Stepwise editing of an antibody Fv against a Bacteroidota stress responsive protein

The target was a stress responsive protein from Bacteroidota, or possibly one domain of it: MIRHIVMFKLKQEYSAEEKAKYAAEIKEKLVMLPAKIPVIKKYEVGLDVLQTDRSYDIVLIAEFEDIKALDKYTVHPDHQEAVVLIRKHRNEIAVLDYKF

The starting Fv, with VH and VL each numbered sequentially, was: VH: EVQLQESGPSLVKPSQTLSLTCSVTGDSRNSYYWSWIRKFPGNKLEYMGYILYSGLAVYHPSLKSRISITRDTSKNQHYLQLSSVTTEDTATYYCANDQGDYWGEGTLVTVSA VL: DIVLTQSPATLSVTPGDSVSLSCRASQSTKSYLHWYQQKSHESPRLLIKYDNELNSGIPSRFSGSGSGTDFTLSINSVETEDFGMYFCQQDSGFPFTFGGGTKLEIK

This is the structural model for those sequences.
Amino acid sequence: MIRHIVMFKLKQEYSAEEKAKYAAEIKEKLVMLPAKIPVIKKYEVGLDVLQTDRSYDIVLIAEFEDIKALDKYTVHPDHQEAVVLIRKHRNEIAVLDYKF
Amino acid sequence: EVQLQESGPSLVKPSQTLSLTCSVTGDSRNSYYWSWIRKFPGNKLEYMGYILYSGLAVYHPSLKSRISITRDTSKNQHYLQLSSVTTEDTATYYCANDQGDYWGEGTLVTVSA
Amino acid sequence: DIVLTQSPATLSVTPGDSVSLSCRASQSTKSYLHWYQQKSHESPRLLIKYDNELNSGIPSRFSGSGSGTDFTLSINSVETEDFGMYFCQQDSGFPFTFGGGTKLEIK
Repeated sequence: MIRHIVMFKLKQEYSAEEKAKYAAEIKEKLVMLPAKIPVIKKYEVGLDVLQTDRSYDIVLIAEFEDIKALDKYTVHPDHQEAVVLIRKHRNEIAVLDYKF
Repeated sequence: EVQLQESGPSLVKPSQTLSLTCSVTGDSRNSYYWSWIRKFPGNKLEYMGYILYSGLAVYHPSLKSRISITRDTSKNQHYLQLSSVTTEDTATYYCANDQGDYWGEGTLVTVSA
Repeated sequence: DIVLTQSPATLSVTPGDSVSLSCRASQSTKSYLHWYQQKSHESPRLLIKYDNELNSGIPSRFSGSGSGTDFTLSINSVETEDFGMYFCQQDSGFPFTFGGGTKLEIK
């Protein structure tokens, strides 16, 4: 099993209202993916609640059977549409992939 | 801020493999993928494909049978290989980041007997 | 594939003129249409992103407008350094594609 963890930090010039709007839009796009992409075993999207200087804004936590399944998810057209939306609004991205 | 630089042979013979290197310097941690783009004589641009931070590459369907994009994370480099080249592959080749705000200087590759 | 058609192919102007360059998409690019400038022997330079957002460091005489399938790049009072090629590019759907370009040249 592979656990895929991605965190996004939205553009720092966004107001708090803009960050909330865009984070909700990104979450909505992401949570639709498990129904469209069969290789997803587990899938969770969370929005940050503390909003400190150390905080990211959005986290994705997903599980896949193996690296081949993660690759199928990565290139899936519906995932690519989400990536384009995220790229428009993000300033930073952090990623961790591990076996368990 | 990142800097990109393409390198490789400027002349390749037909039927051979074109091989280029993109060297990335500066803070590249925020890039999700790295692209290869080429500009043909006559100012036509073609998006050839990209390589993700994970090493997974995605290719333009028209090139899929003869293109390979790979990387070496320890050198902060990624590589383009295009096999079975013809004179139609003569172009200036660029690498770029995912946001499109950083491009290499480009390298002209001529395919000629 | 999303085909981007730019017009005119060549636009000859005098410095100080204001100009508009057209890009038409074969299907909606949603909000993922970008504009690049490329001068001779230089790399492409990102001018406008996401239809109408001015990229950092780009002069305010450049602006983007339009949505869906019809887009315009406007240059208010062209300066001598603005002559060169202009390309629209979409990344709403793979393969990502470029328009055929408009050459902005001195009259």

All structures and binding outcomes described here were computed, and none was measured.

The first step, VH L56I with VL D91S, gave a far poorer predicted binder. In the parent, the best design at that point, VH Leu56 lay against target Asp71, Thr74 and Val75, while VL Asp91 formed a salt bridge with target Arg87. The variant could not be placed reliably on the target. Removing the charge opposite the arginine was a plausible cause, but the edits were not separated.

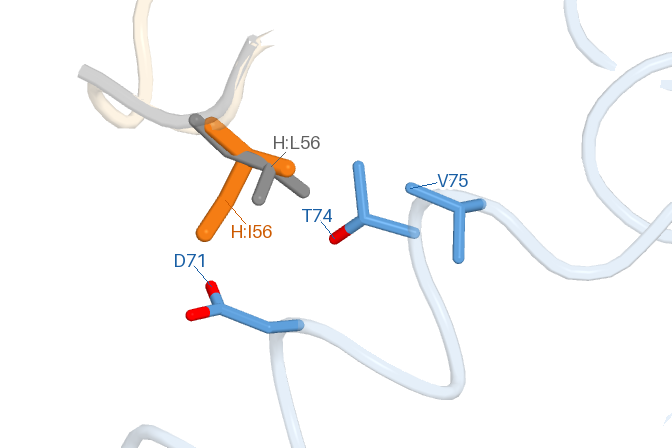
VH L56I overlaid on the parent's pose beside target Asp71, Thr74 and Val75, with the old side chain gray, the new one orange and target residues blue. Throughout, dashed lines are the polar contacts of just the one model drawn; the text goes by what most predictions agree on, which may be fewer bonds.

In step 2, VL E53L was predicted to be strongly deleterious. This CDR-L2 glutamate had paired with target Lys11, which leucine could not do, and no dependable complex emerged. The salt bridge therefore seemed to help hold the Fv in position.

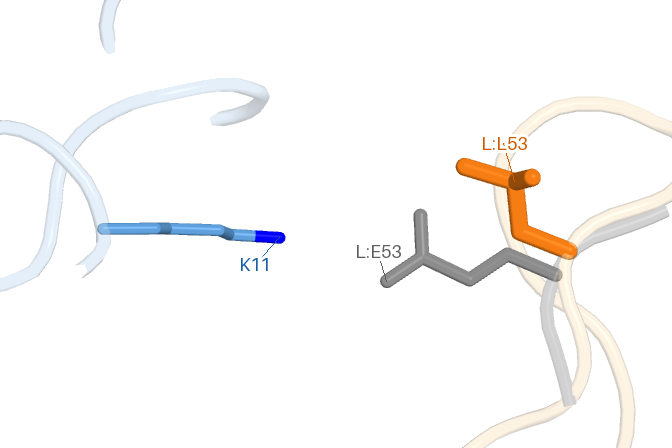
VL E53L beside target Lys11.

Step 3 introduced VL D51N/D91E, which was predicted to be beneficial and became the parent. VL position 51 had no stable contact with the target before or after. In CDR-L3, Glu91 kept the bridge to target Arg87 and also reached target Val84. Nearby contacts shifted: VH Asp98 gained a backbone hydrogen bond to the same arginine, while VH Tyr33 lost its bond to it. The extra methylene may have improved the fit, although a contribution from D51N remained possible.

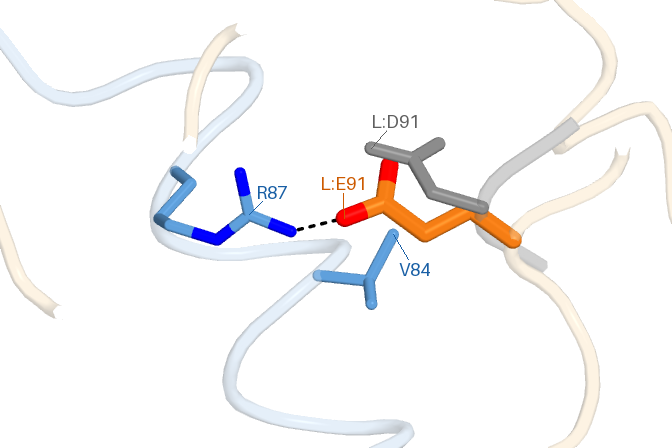
VL D91E with target Val84 and Arg87.

VH D98L, in step 4, produced a much poorer predicted binder. The CDR-H3 aspartate had rested against target Arg87, bonded to it through the backbone and formed a salt bridge with target Arg90. With leucine there was no credible binding arrangement, probably because a nonpolar side chain left these arginines without a nearby countercharge.

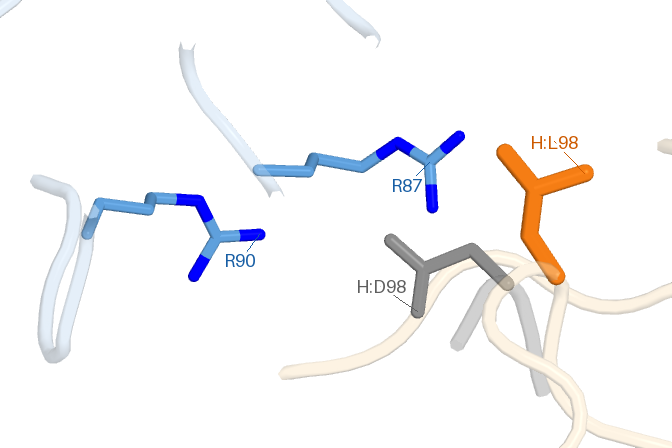
VH D98L overlaid on the parent's pose, with target Arg87 and Arg90.

Step 5 combined VH Y53H with VL Y32N, and the predicted effect was strongly deleterious. VH Tyr53 had covered target Val95 on a strand, and VL Tyr32 had covered target Val84 on a helix. Both replacements offered less nonpolar surface to these valines, but the variant's placement was too uncertain to show which mattered.

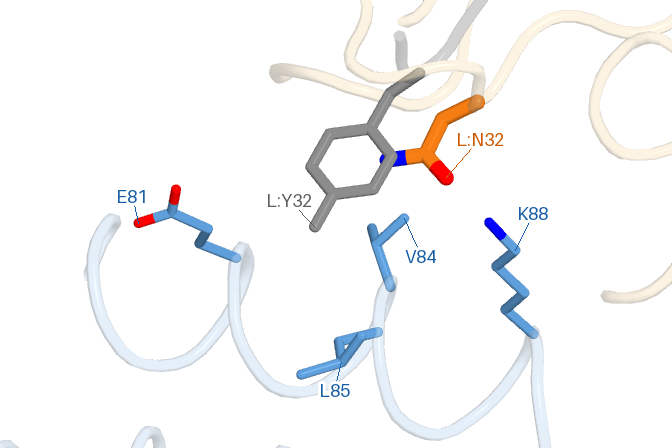
VL Y32N among target Glu81, Val84, Leu85 and Lys88.

With VH Y32F, step 6 yielded a poorer predicted binder. The CDR-H1 ring still met target Val83, and contacts were even gained elsewhere. The result implied a role for the hydroxyl that the contacts did not explain.

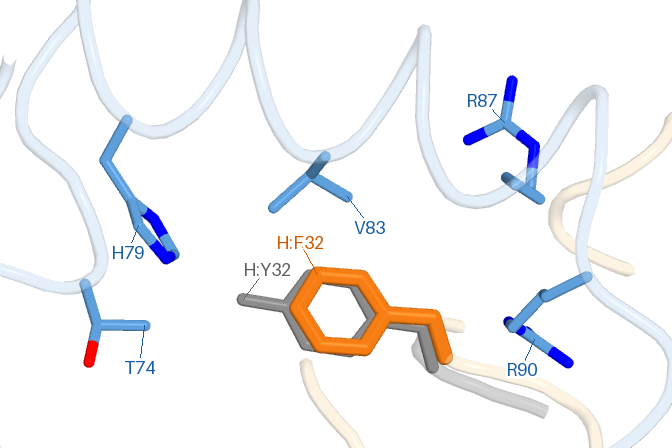
VH Y32F with target Thr74, His79, Val83, Arg87 and Arg90.

Step 7 paired VH L56A with VL S31G, giving a better predicted binder, and both edits were retained. In CDR-H2, Ala56 kept contact with target Asp71 but gave up target Thr74 and Val75. VL position 31 remained without a steady partner. Meanwhile, VH Tyr32 gained contact with target His79 and Ile93, and VH Tyr33 regained its bond to target Arg87. The smaller residues may have let neighbouring loops settle more closely.

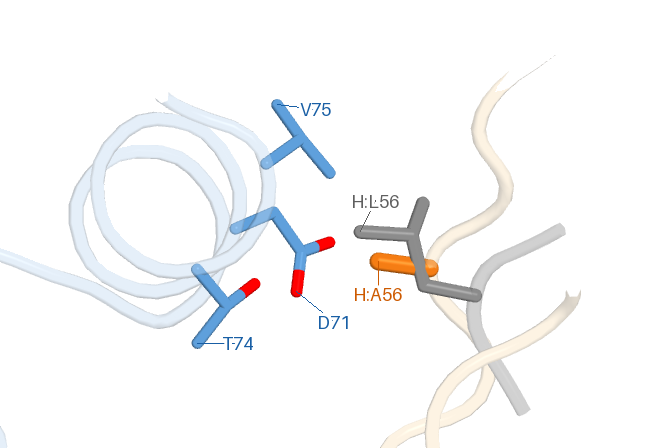
VH L56A beside target Asp71, Thr74 and Val75.

In step 8, VL Y32Q was strongly deleterious in the prediction. Glutamine still reached target Val84, but VL Glu91 lost contact with that valine, VL Phe96 with target Gln80, and VH Asp98 its packing against target Arg87. The CDR-L1 ring thus appeared to support the surrounding interface in a way that a flexible amide could not.

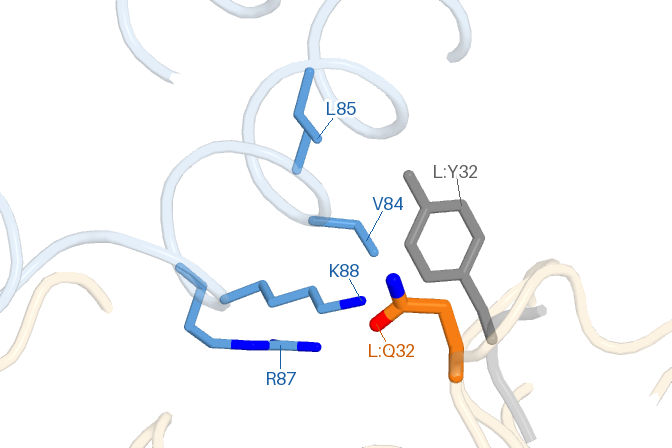
VL Y32Q with target Val84, Leu85, Arg87 and Lys88.

VH V58W followed in step 9 and was a poorer predicted binder. The CDR-H2 valine had sat against target Val75, which tryptophan only grazed, and contact with target Gln80 passed from VL Phe96 to VL Phe94. The indole was probably too large to fit in the same way.

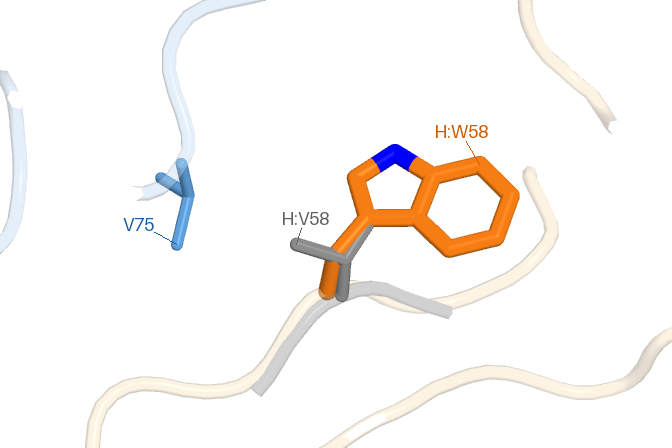
VH V58W beside target Val75.

Step 10, VH N30R/Y32F, was predicted to be deleterious. VH Arg30 kept the backbone bond to target Arg90 and added a hydrogen bond to target Asn91 and a salt bridge to target Glu92, but lost the bond to target Ile93. VH Phe32 no longer met target His79, and several contacts elsewhere disappeared. Since Y32F alone had been unfavorable, the result could not be attributed to the arginine, whose new bonds nevertheless failed to rescue the pair.

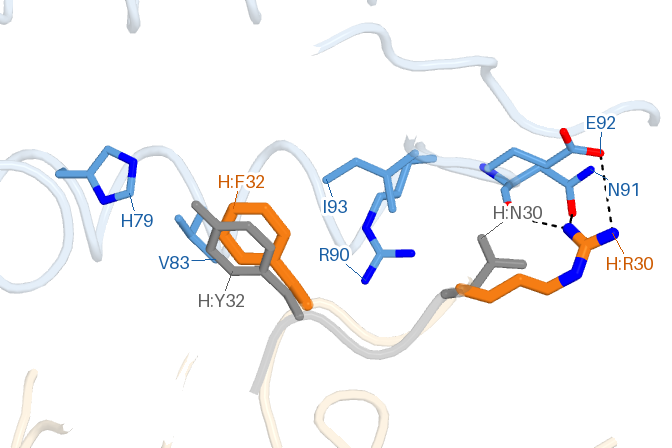
VH N30R/Y32F with target His79, Val83, Arg90, Asn91, Glu92 and Ile93.

VL Y50F, in step 11, gave a better predicted binder and was carried forward. This CDR-L2 residue lost its hydrogen bond to the backbone of target Lys88, but stayed against that lysine and gained contact with target Val84. Nonpolar packing apparently outweighed both the hydroxyl's bond and a lost backbone bond from VH Asp98 to target Arg87.

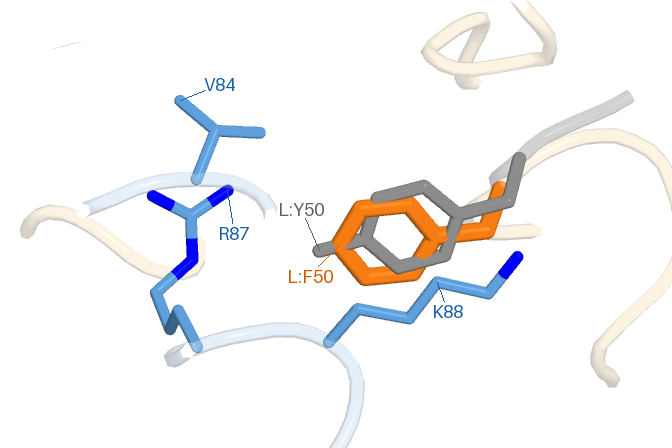
VL Y50F with target Val84, Arg87 and Lys88.

Step 12 joined VH R29S to VL E91D and produced a far poorer predicted binder. VH position 29 only brushed target Ile93 with either residue. VL Asp91 kept the bridge to target Arg87 but fell short of target Val84, and VH Asp98 lost its packing against the arginine. This agreed with a preference for the longer acid, without excluding an effect of R29S.

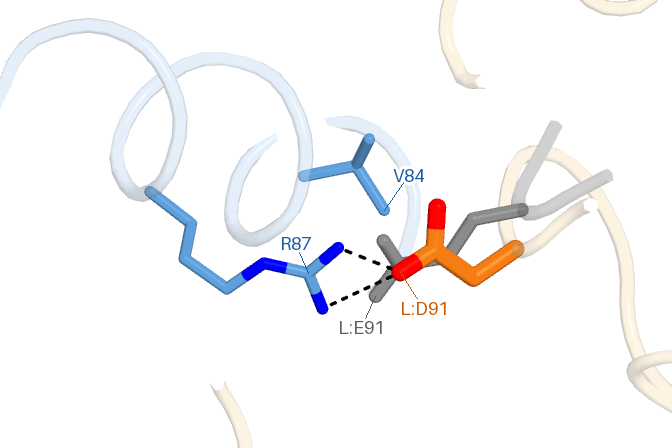
VL E91D with target Val84 and Arg87.

In step 13, VL F50Y/E91D was predicted to be deleterious. VL Tyr50 recovered its bond to the backbone of target Lys88, but both edited residues lost target Val84, and VL Lys49 came close to the like charge of target Lys11. New hydrogen bonds from CDR-H3 to target Arg87 seemingly did not compensate.

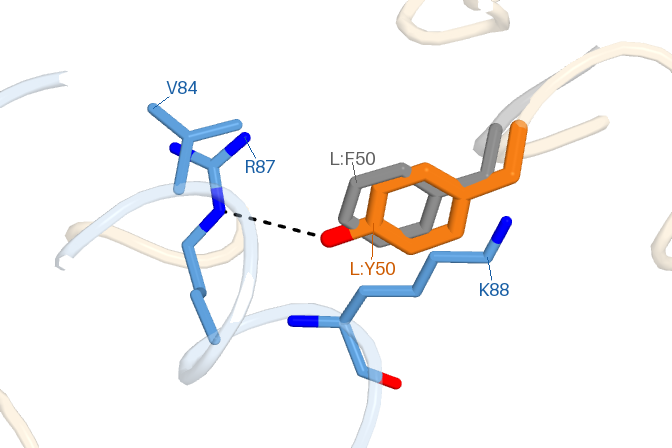
VL F50Y beside target Val84, Arg87 and Lys88.

Step 14, VL T29G/F50Y, gave a better predicted binder and became the parent. VL Tyr50 now bonded to target Arg87 as well as the backbone of target Lys88, and VL Tyr32 gained contact with that lysine, although VL Lys30 lost its bridge to target Glu81. VL position 29 did not steadily engage the target with either residue, yet glycine was the only difference from the step 7 design. It probably acted indirectly, allowing a CDR-L1 conformation that suited the tyrosines.

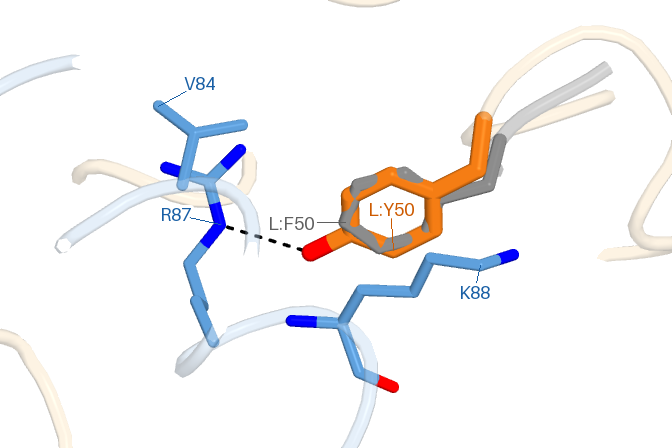
VL F50Y in the Gly29 variant, with target Val84, Arg87 and Lys88.

The prediction for VH Y33F/Y53H, in step 15, was strongly deleterious. VH Phe33 lay against target Arg87, which the tyrosine had only skimmed, but VH His53 lost target Val95 and found no other partner. VH Gln99 also lost its packing against the arginine. Y53H had now appeared in two strongly unfavorable variants, suggesting that the larger ring mattered, though it was never tested alone.

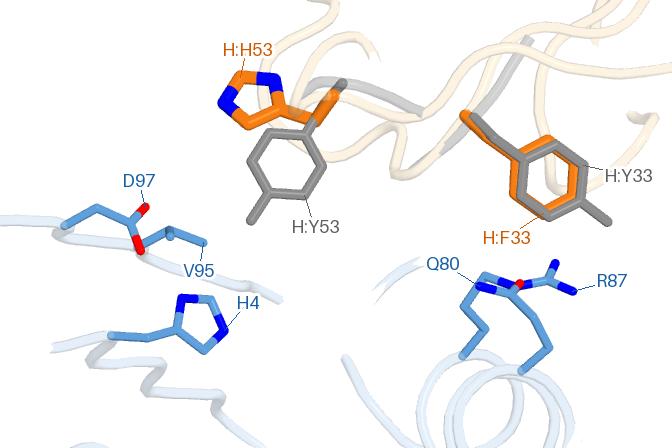
VH Y33F/Y53H with target His4, Gln80, Arg87, Val95 and Asp97.

Step 16 introduced VH Y32D/Y50F, a poorer predicted binder. VH Asp32 retained target Val83 and formed a salt bridge with target Arg90, but lost target His79 and Ile93. VH Phe50 exchanged a hydrogen bond to target Gln80 for simple packing. The added charge pair may have been worth less than the aromatic coverage it replaced, but either edit could have contributed.

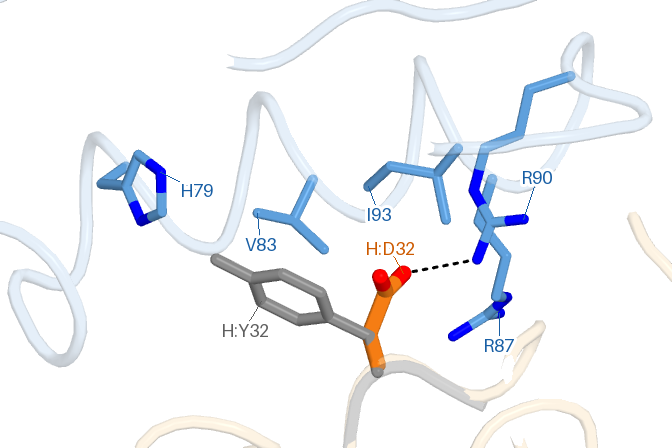
VH Y32D with target His79, Val83, Arg87, Arg90 and Ile93.

VH Y33T/L52F, in step 17, was predicted to be beneficial, and both edits were kept. VH Thr33 gave up the tyrosine's marginal contacts with target Gln80 and Arg87. VH Phe52 spanned target Thr74 and Val75, where leucine had met only the threonine. VH Ala56 also reached that threonine, and VH Tyr53 regained a bond to target Asp97, while a few other contacts lapsed. Broader CDR-H2 packing was a plausible explanation, perhaps helped by the space freed at VH position 33.

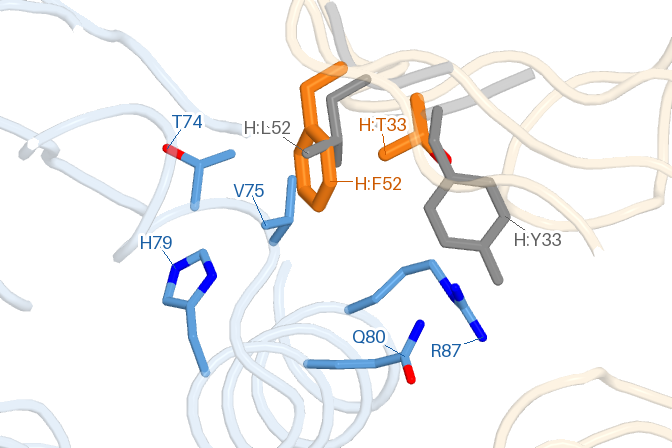
VH Y33T/L52F with target Thr74, Val75, His79, Gln80 and Arg87.

In step 18, VH N30S/Y50L was predicted to be about neutral, and the parent was retained. VH Ser30 preserved the backbone bond to target Arg90 but not the bond to target Asn91, while VH Leu50 lost contact with target Gln80. Unless the edits offset each other, these lost interactions contributed little.

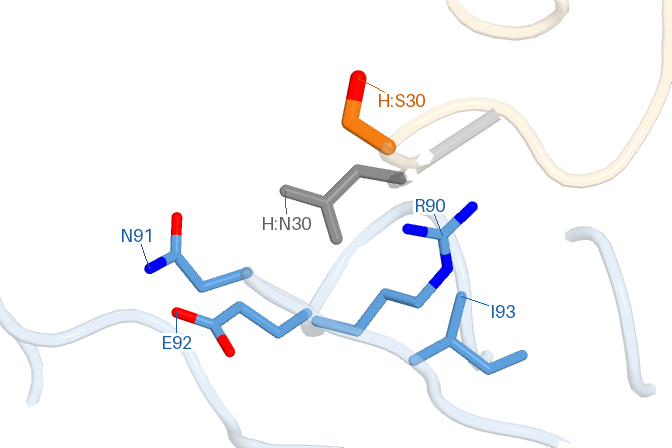
VH N30S with target Arg90, Asn91, Glu92 and Ile93.

The best design overall came from step 17 and carried VH Y33T/L52F/L56A and VL T29G/S31G/D51N/D91E. It was a far better predicted binder than the starting Fv, with a confidently modelled interface. Its sequence was: VH: EVQLQESGPSLVKPSQTLSLTCSVTGDSRNSYTWSWIRKFPGNKLEYMGYIFYSGAAVYHPSLKSRISITRDTSKNQHYLQLSSVTTEDTATYYCANDQGDYWGEGTLVTVSA VL: DIVLTQSPATLSVTPGDSVSLSCRASQSGKGYLHWYQQKSHESPRLLIKYNNELNSGIPSRFSGSGSGTDFTLSINSVETEDFGMYFCQQESGFPFTFGGGTKLEIK

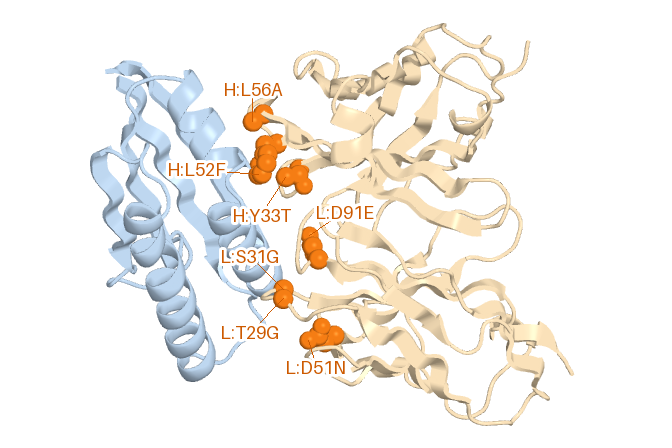
The final complex, with the target pale blue, the binder pale orange and side chains that differ from the start as orange spheres.

Taken together, the predictions favored acidic side chains opposite the target's basic residues: VH Asp98 at Arg90 and Arg87, VL Glu53 at Lys11 and Lys88, and VL Glu91, apparently in preference to aspartate, at Arg87. Around these they favored aromatic rings on the target's nonpolar surface, with VH Tyr32 on Val83 and Ile93, VL Tyr32 on Val84 and Lys88, and either tyrosine or phenylalanine at VL position 50, depending on CDR-L1. Paired edits also supported VH Tyr53 on target Val95 and VH Phe52 on target Thr74 and Val75. Small residues at VH positions 33 and 56 and VL positions 29 and 31 accompanied gains, while VH positions 30 and 50 appeared tolerant of some change. The predictions disfavored replacing the acids at VH 98 or VL 53 with leucine, substituting either chain's Tyr32, and placing tryptophan at VH 58, and new salt bridges did not rescue variants that had lost VH Tyr32.